Reshaping a nanobody against the sigma factor SigW

The target is SigW from Planctomycetaceae, an ECF sigma factor, a type of protein that directs bacterial RNA polymerase to particular promoters. The site considered here is mostly helical, with a mix of charged, polar and hydrophobic side chains.

Target sequence: MAERETQPDPDDLEAVYAAYARELWALFYSRCSDRELAADAVQEAFWRFHSKRPSDLKDSRAWLIRVGTNWLRDRGRRKRRAAKSVESLSHVPDGRDGPDEGPLSAELRDEVREAIKRLKLEDREVLVLKYALDWSSARIASTLGVAVTAVDMRLSRARRRLAELLESNNPNRSTDRTSE

Starting nanobody: QVQLVESGGGVVQTGDSLMLSCTVSGHSLSELSMGWFRQTPRKQREFVAAIIGLSGNTIYGNSVKGRFTVSRDNAKNMVYLRMNSLKPEDTAVYFCAVNLDELRALFLPSRIDYWGQGTQVTVSS

The two are predicted to dock like this:
Amino acid sequence: MAERETQPDPDDLEAVYAAYARELWALFYSRCSDRELAADAVQEAFWRFHSKRPSDLKDSRAWLIRVGTNWLRDRGRRKRRAAKSVESLSHVPDGRDGPDEGPLSAELRDEVREAIKRLKLEDREVLVLKYALDWSSARIASTLGVAVTAVDMRLSRARRRLAELLESNNPNRSTDRTSE
Amino acid sequence: QVQLVESGGGVVQTGDSLMLSCTVSGHSLSELSMGWFRQTPRKQREFVAAIIGLSGNTIYGNSVKGRFTVSRDNAKNMVYLRMNSLKPEDTAVYFCAVNLDELRALFLPSRIDYWGQGTQVTVSS
């Protein structure tokens, strides 16, 4: 059977959800670096798909991505304004970074999550898609519309930068942050 | 093992307000995505409203949007559904529903991990 030749019937919401929910989350998370906001975008996209999608829809995946991306962009502006006012006071990371999370310590997961946020968007995208979904470079390239060599270069750069950021978090190096 | 107990149902008149409660035991509420469904005889359960786990974002069914409000109290481990401007069409058994995985769609009955026993709401004309 061809692996990706046909999409599920749009009227079969169970099948559409099974096919795309996790992929959508990873894509949205790669863009906003906020696990909760990404999950919200997924739920909103599927709710709108259920309640108000066009009757002549030809590409359910593309529609879901567009709706969730638009919602995430609008909600992200509101979340960033609220986060600015609260972020200086919050010291309690959640410790959960999406479905099927591995056995990292809570402290290490926090450090990795913060370091990922400091990556350039294009590097973060490829890293998250590779890590969270275990996608090949070829699949990432096809999804993002870039050359496979560009994906590999971005992955190499993202891994190197992540390593640098995690090493610079050594407590004895005297960081300039004022966290308490 | 999660258990859900609804309360607050009853008989009211058109235009009245009512608040349903769902008490959650066996799990911390802050990690759960929770929803409300309703069912009339011979119909499938209809999605009413949901509040998403860690984010607290809310989603409403089209027939109740603007009239119903879902909220939660993590300290009491309770979820609420405030129903305003009730209509006879709102008459149903209301069920509290929970998903342990916030990526599962709360509006799909087949994807719900735990259901409550239900509480009857009857709206007379």

Numbering runs sequentially along each chain rather than by an antibody scheme. All structures and binding effects are computed, not measured, and may be mistaken. Each step modifies the best design so far, called the current lead.

We begin with L54P in the binder's CDR2. The starting design has no reliable pose, so the leucine's partners are unknown. After L54P, the binder is predicted to hold the target about as tightly as before. The proline only grazes target E36 and D40, and the change is dropped.

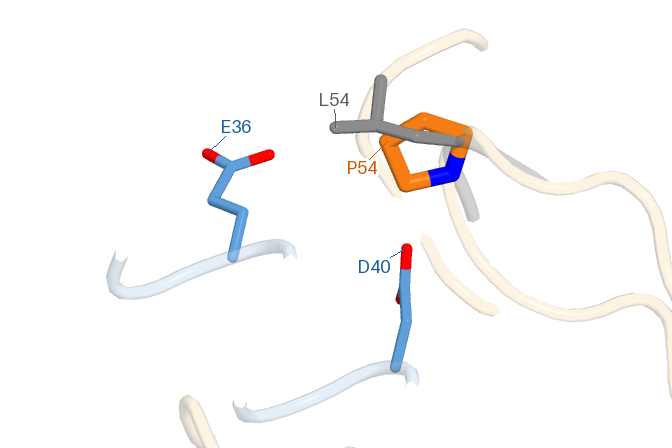
L54P near target E36 and D40, with the old binder laid onto the new pose, the old side chain gray, the new one orange and target residues blue. Each close-up shows one of several predicted models, with close polar atoms joined by dashes; some don't hold up in repeat predictions, and the text doesn't count them.

L54D gives the same position a negative charge. The modelled grip neither tightens nor loosens. The pose remains uncertain, and the starting design stays.

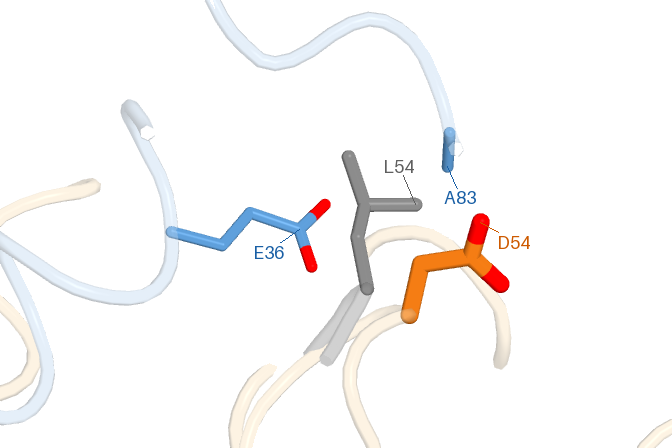
L54D with target E36 and A83, the old binder laid onto the new pose.

I52T replaces a CDR2 isoleucine whose partners are also unknown. Once it is introduced, the nanobody is predicted to bind more tightly, and this becomes the current lead. T52 hydrogen-bonds to target D40. Threonine keeps a branched shape but adds a hydroxyl, which probably suits a carboxylate better than hydrocarbon does.

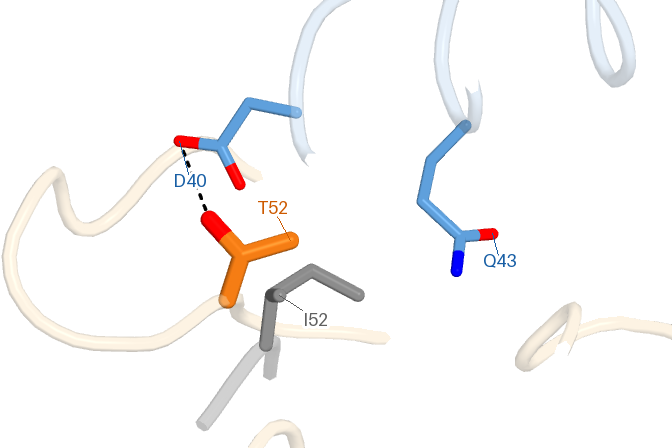
I52T with target D40 and Q43.

Next comes L54D+S55N+L103F. Binder L54 brushes target E36, and S55 hydrogen-bonds to target D40. In CDR3, L103 rests against target W25 and makes a backbone hydrogen bond to target Y17. Predicted affinity is similar, so the lead stands. N55 keeps the bond, F103 lies against target A21, R22 and W25, and D54 meets the like charge of target E36. Packing and repulsion may cancel.

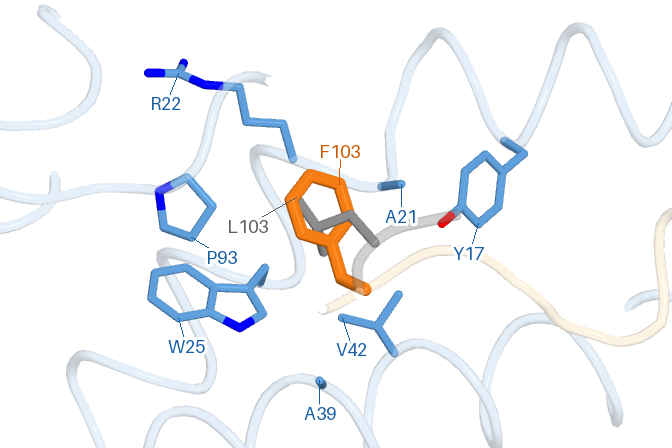
L103F among target Y17, A21, R22 and W25.

E31R+L106S+L108K alters CDR1 and CDR3. Binder E31 has no steady partner, L106 makes a backbone hydrogen bond to target Q43, and L108 covers target L13 and Y17. In the computed evaluation, the combination hurts binding badly and is discarded. No reliable pose emerges. Putting lysine on a hydrophobic patch is one possible cause.

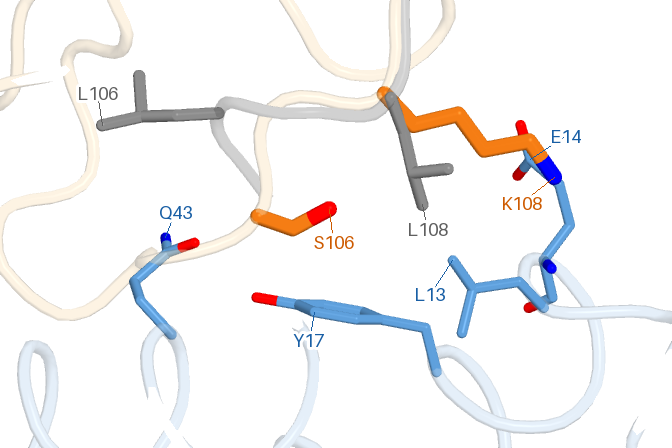
L108K and L106S laid onto the earlier pose, beside target L13, E14, Y17 and Q43.

G53D+A105R+L106R revisits binder L106, together with G53, which skims target E36, and A105, which touches target Y17. Predicted affinity falls far below that of the current lead, which stays. The pose is unclear, but three new charges may be hard to accommodate, particularly an aspartate near a glutamate.

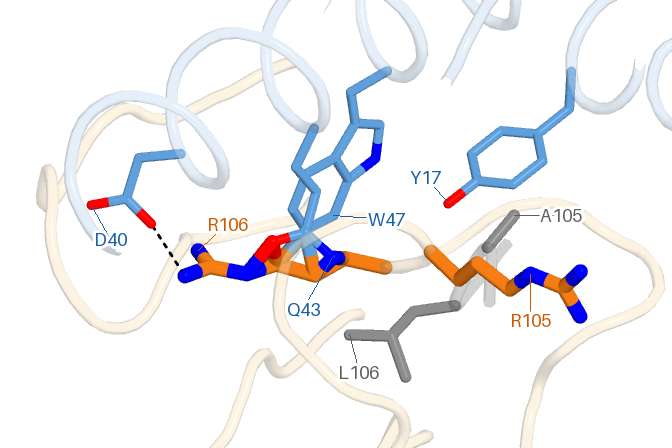
A105R and L106R with target Y17, D40, Q43 and W47.

E102R reverses the charge of a CDR3 residue lying against target A39. The variant is expected to hold on about as tightly as the current lead and is not kept. R102 forms a salt bridge with target E36 and a backbone hydrogen bond to target Q43, while other residues gain contacts with target V42, H50 and R75. These contacts do not explain the flat result.

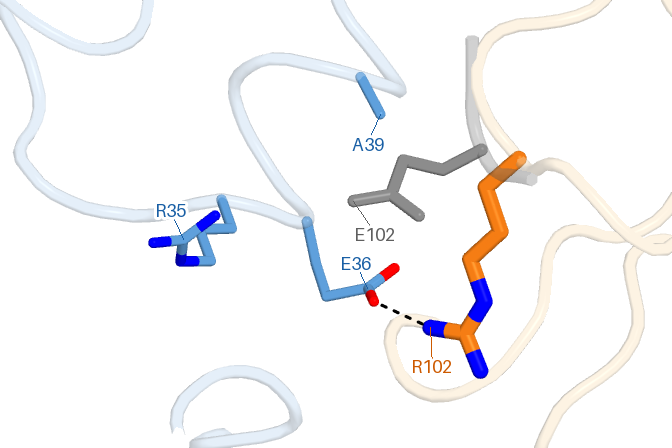
E102R with target R35, E36 and A39.

L103V+L108T+R111Y replaces the binder leucines that touch target W25, L13 and Y17, plus an arginine salt-bridged to target E14. The modelled grip loosens, and the variant is set aside. It has no dependable pose, though shorter side chains and a lost charge pair could both contribute.

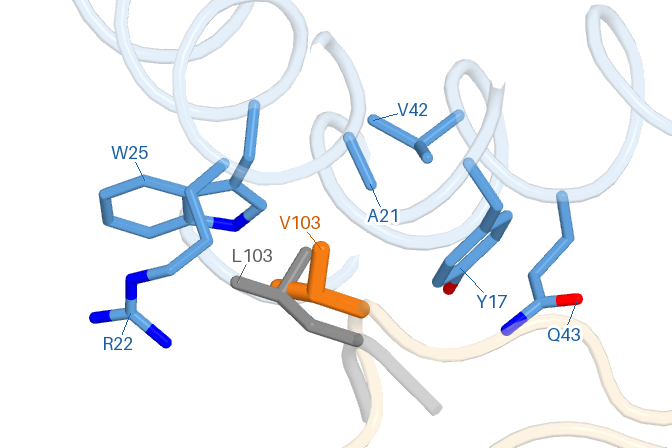
L103V among target Y17, A21, R22 and W25.

In N57D+L103F+L106R, the original residues meet target W71, Y17 and W25, and Q43, respectively. With these changes, the nanobody becomes a far weaker binder in the prediction, without a settled pose, and the lead stands. L103F was tolerated in another combination, so suspicion falls on N57D or L106R. Every large loss so far replaces binder L106, although none isolates it.

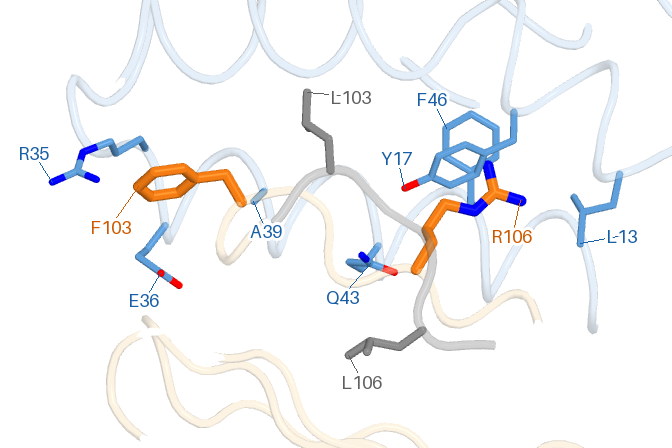
L103F and L106R laid onto the earlier pose, near target Y17, A39, Q43 and F46.

T52K+A105Q+S110N changes binder T52, bonded to target D40, A105, touching target Y17, and S110, hydrogen-bonded to target E14. This variant has lower predicted affinity and is dropped. Its placement is uncertain, but longer side chains may fit poorly where short ones made close contacts.

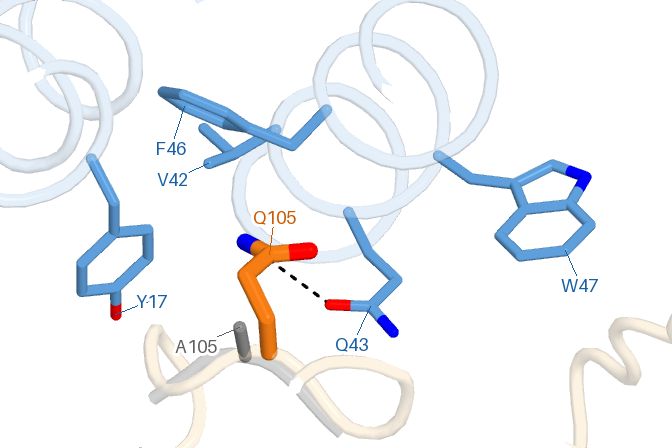
A105Q with target Y17, Q43 and F46.

S55T adds a methyl group to the binder serine that bonds to target D40. By computation it neither helps nor hurts binding, so serine stays. T55 retains the bond and leans on target E36 and D40, suggesting that extra bulk offers little here.

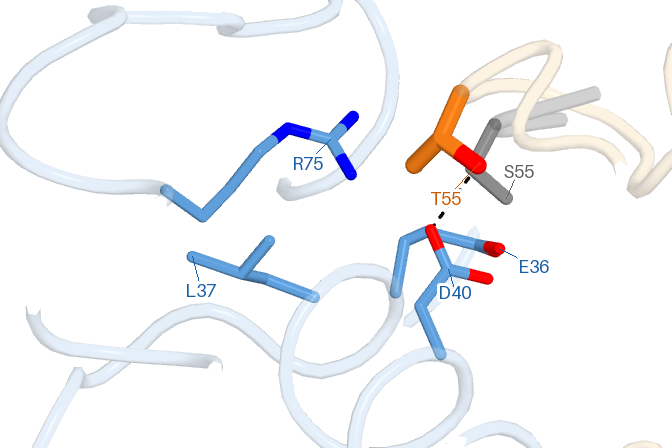
S55T with target E36, L37, D40 and R75.

G53I adds a side chain where the binder just reaches target E36. Predicted affinity matches the current lead, and glycine is retained. I53 finds no lasting partner, which may be why it makes little difference.

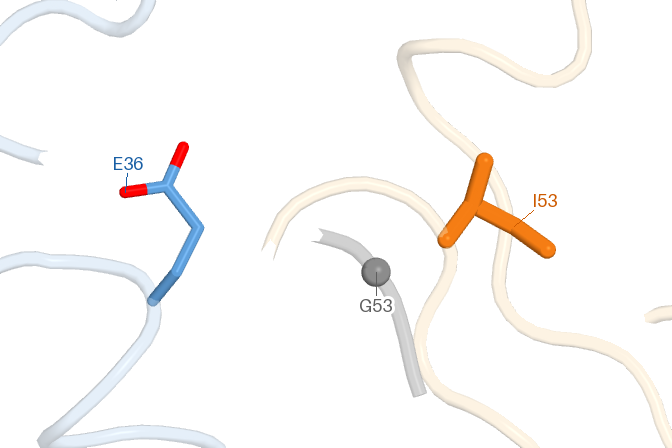
G53I near target E36.

L108Y puts an aromatic ring where binder leucine covers target L13 and Y17. After this change, the binder is predicted to hold on more loosely, so leucine remains. Y108 touches target L13, E14 and Y17, but binder F107 loses its contact with target L13, and binder R111 loses its salt bridge to target E14. The larger ring seems to unsettle its neighbours.

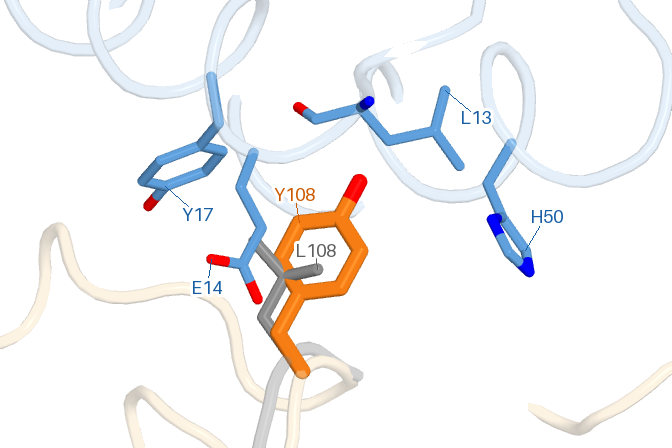
L108Y with target L13, E14, Y17 and H50.

The next step is G53A+L103S+F107L. Binder G53 borders target E36, L103 meets target Y17 and W25, and F107 nestles against target L13, F46 and W47. The computed grip loosens, and the lead is unchanged. With no trustworthy pose, reduced hydrophobic contact from CDR3 is only a plausible explanation.

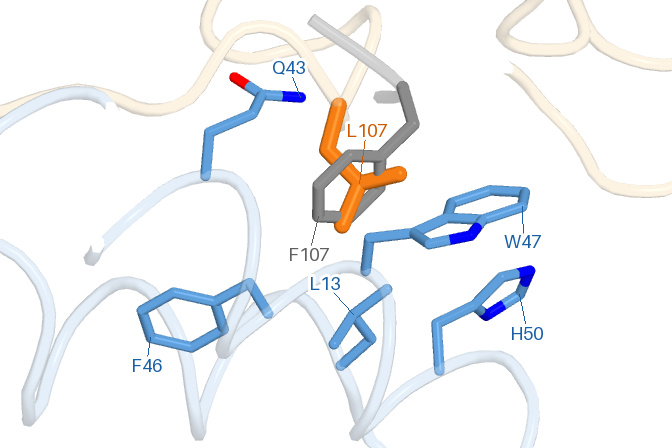
F107L with target L13, F46, W47 and H50.

N57Y+E102R+A105L changes binder residues that touch target W71, A39 and Y17, respectively. Once these are introduced, the nanobody is predicted to be a tighter binder, and all three join T52 in the current lead.

Y57 spreads over target D40, E44 and W71 and hydrogen-bonds to that glutamate. R102 again pairs with target E36 and bonds through the backbone to target Q43, while L105 reaches target Y17, Q43 and F46. Binder L103 gains target A21 and V42, and binder F107 gains target H50, though binder I59 leaves target Q43. Since E102R alone was neutral, the gain probably needs the fuller packing of Y57, L105 or both, perhaps in concert with the arginine.

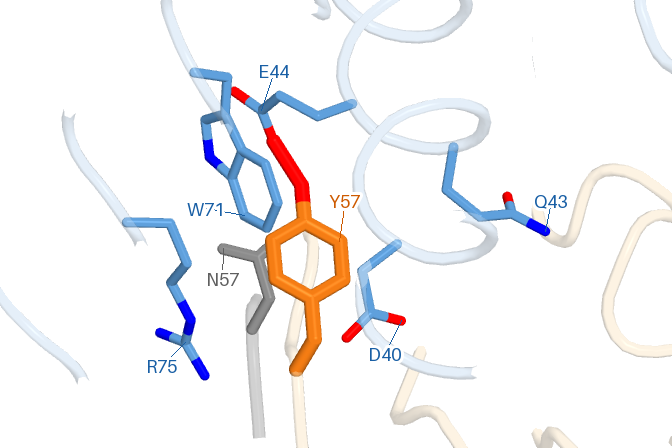
N57Y with target D40, Q43, E44 and W71.

Y57H puts a smaller ring in place of the tyrosine on target D40, E44 and W71. Expected affinity is similar, and tyrosine stays. H57 still touches target D40 and W71 and hydrogen-bonds to target E44, with small contact shifts elsewhere. Either polar ring appears able to do this job.

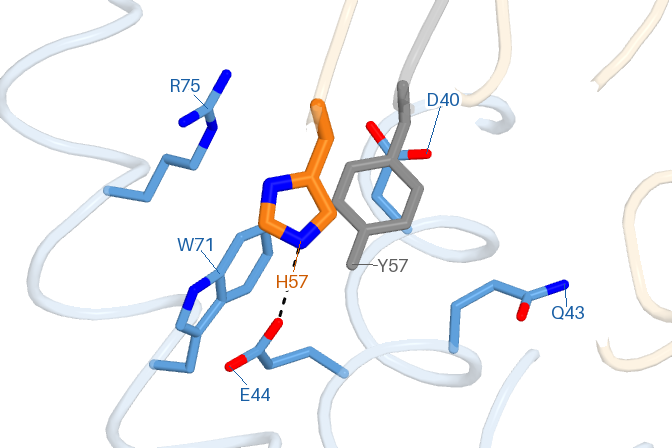
Y57H with target D40, Q43, E44 and W71.

R111H replaces a CDR3 arginine that, in the current lead, rests on target Y17. The change helps predicted binding and is kept. H111 stays against target Y17 and hydrogen-bonds to target E14. Binder Y57 also gains contact with target Q43 and a bond to the backbone of target E44. The compact histidine may serve its aromatic and acidic neighbours at once more easily than a flexible arginine.

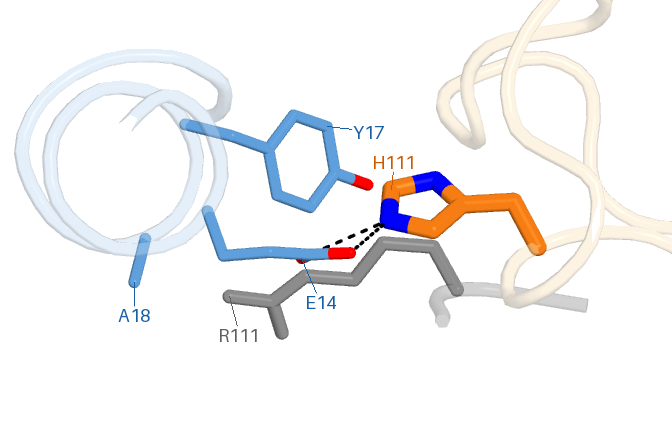
R111H with target E14, Y17 and A18.

The best design overall is I52T+N57Y+E102R+A105L+R111H. It is predicted to bind far better than the start, with moderate confidence in the modelled interface.

Final sequence: QVQLVESGGGVVQTGDSLMLSCTVSGHSLSELSMGWFRQTPRKQREFVAAITGLSGYTIYGNSVKGRFTVSRDNAKNMVYLRMNSLKPEDTAVYFCAVNLDRLRLLFLPSHIDYWGQGTQVTVSS

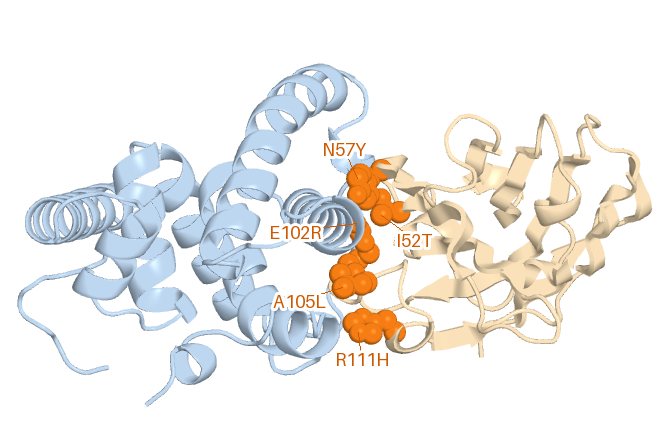
The final complex, with the target pale blue, the binder pale orange and side chains that differ from the start as orange spheres.

In CDR2, the predictions favor hydrogen-bond donors facing the target's acids: threonine at 52 and a small polar residue at 55 for target D40, and tyrosine or histidine at 57 for target E44 and W71. Binder positions 53 and 54 seem to offer little.

In CDR3, they favor hydrophobic side chains, with leucines at 103, 105 and 108 and phenylalanine at 107 covering the target surface around L13, Y17, W25, F46 and W47. Binder S110 and H111 supply hydrogen bonds to target E14. Binder R102 pairs with target E36 and D40 in the final model, although it brings no predicted gain alone.

The predictions argue against tyrosine at binder 108 and, less certainly because those changes came in groups, against shrinking the hydrophobic CDR3 residues or making them polar or charged. That caution applies especially to binder L106, which sits against target Q43 and is replaced in all the variants with the largest predicted losses.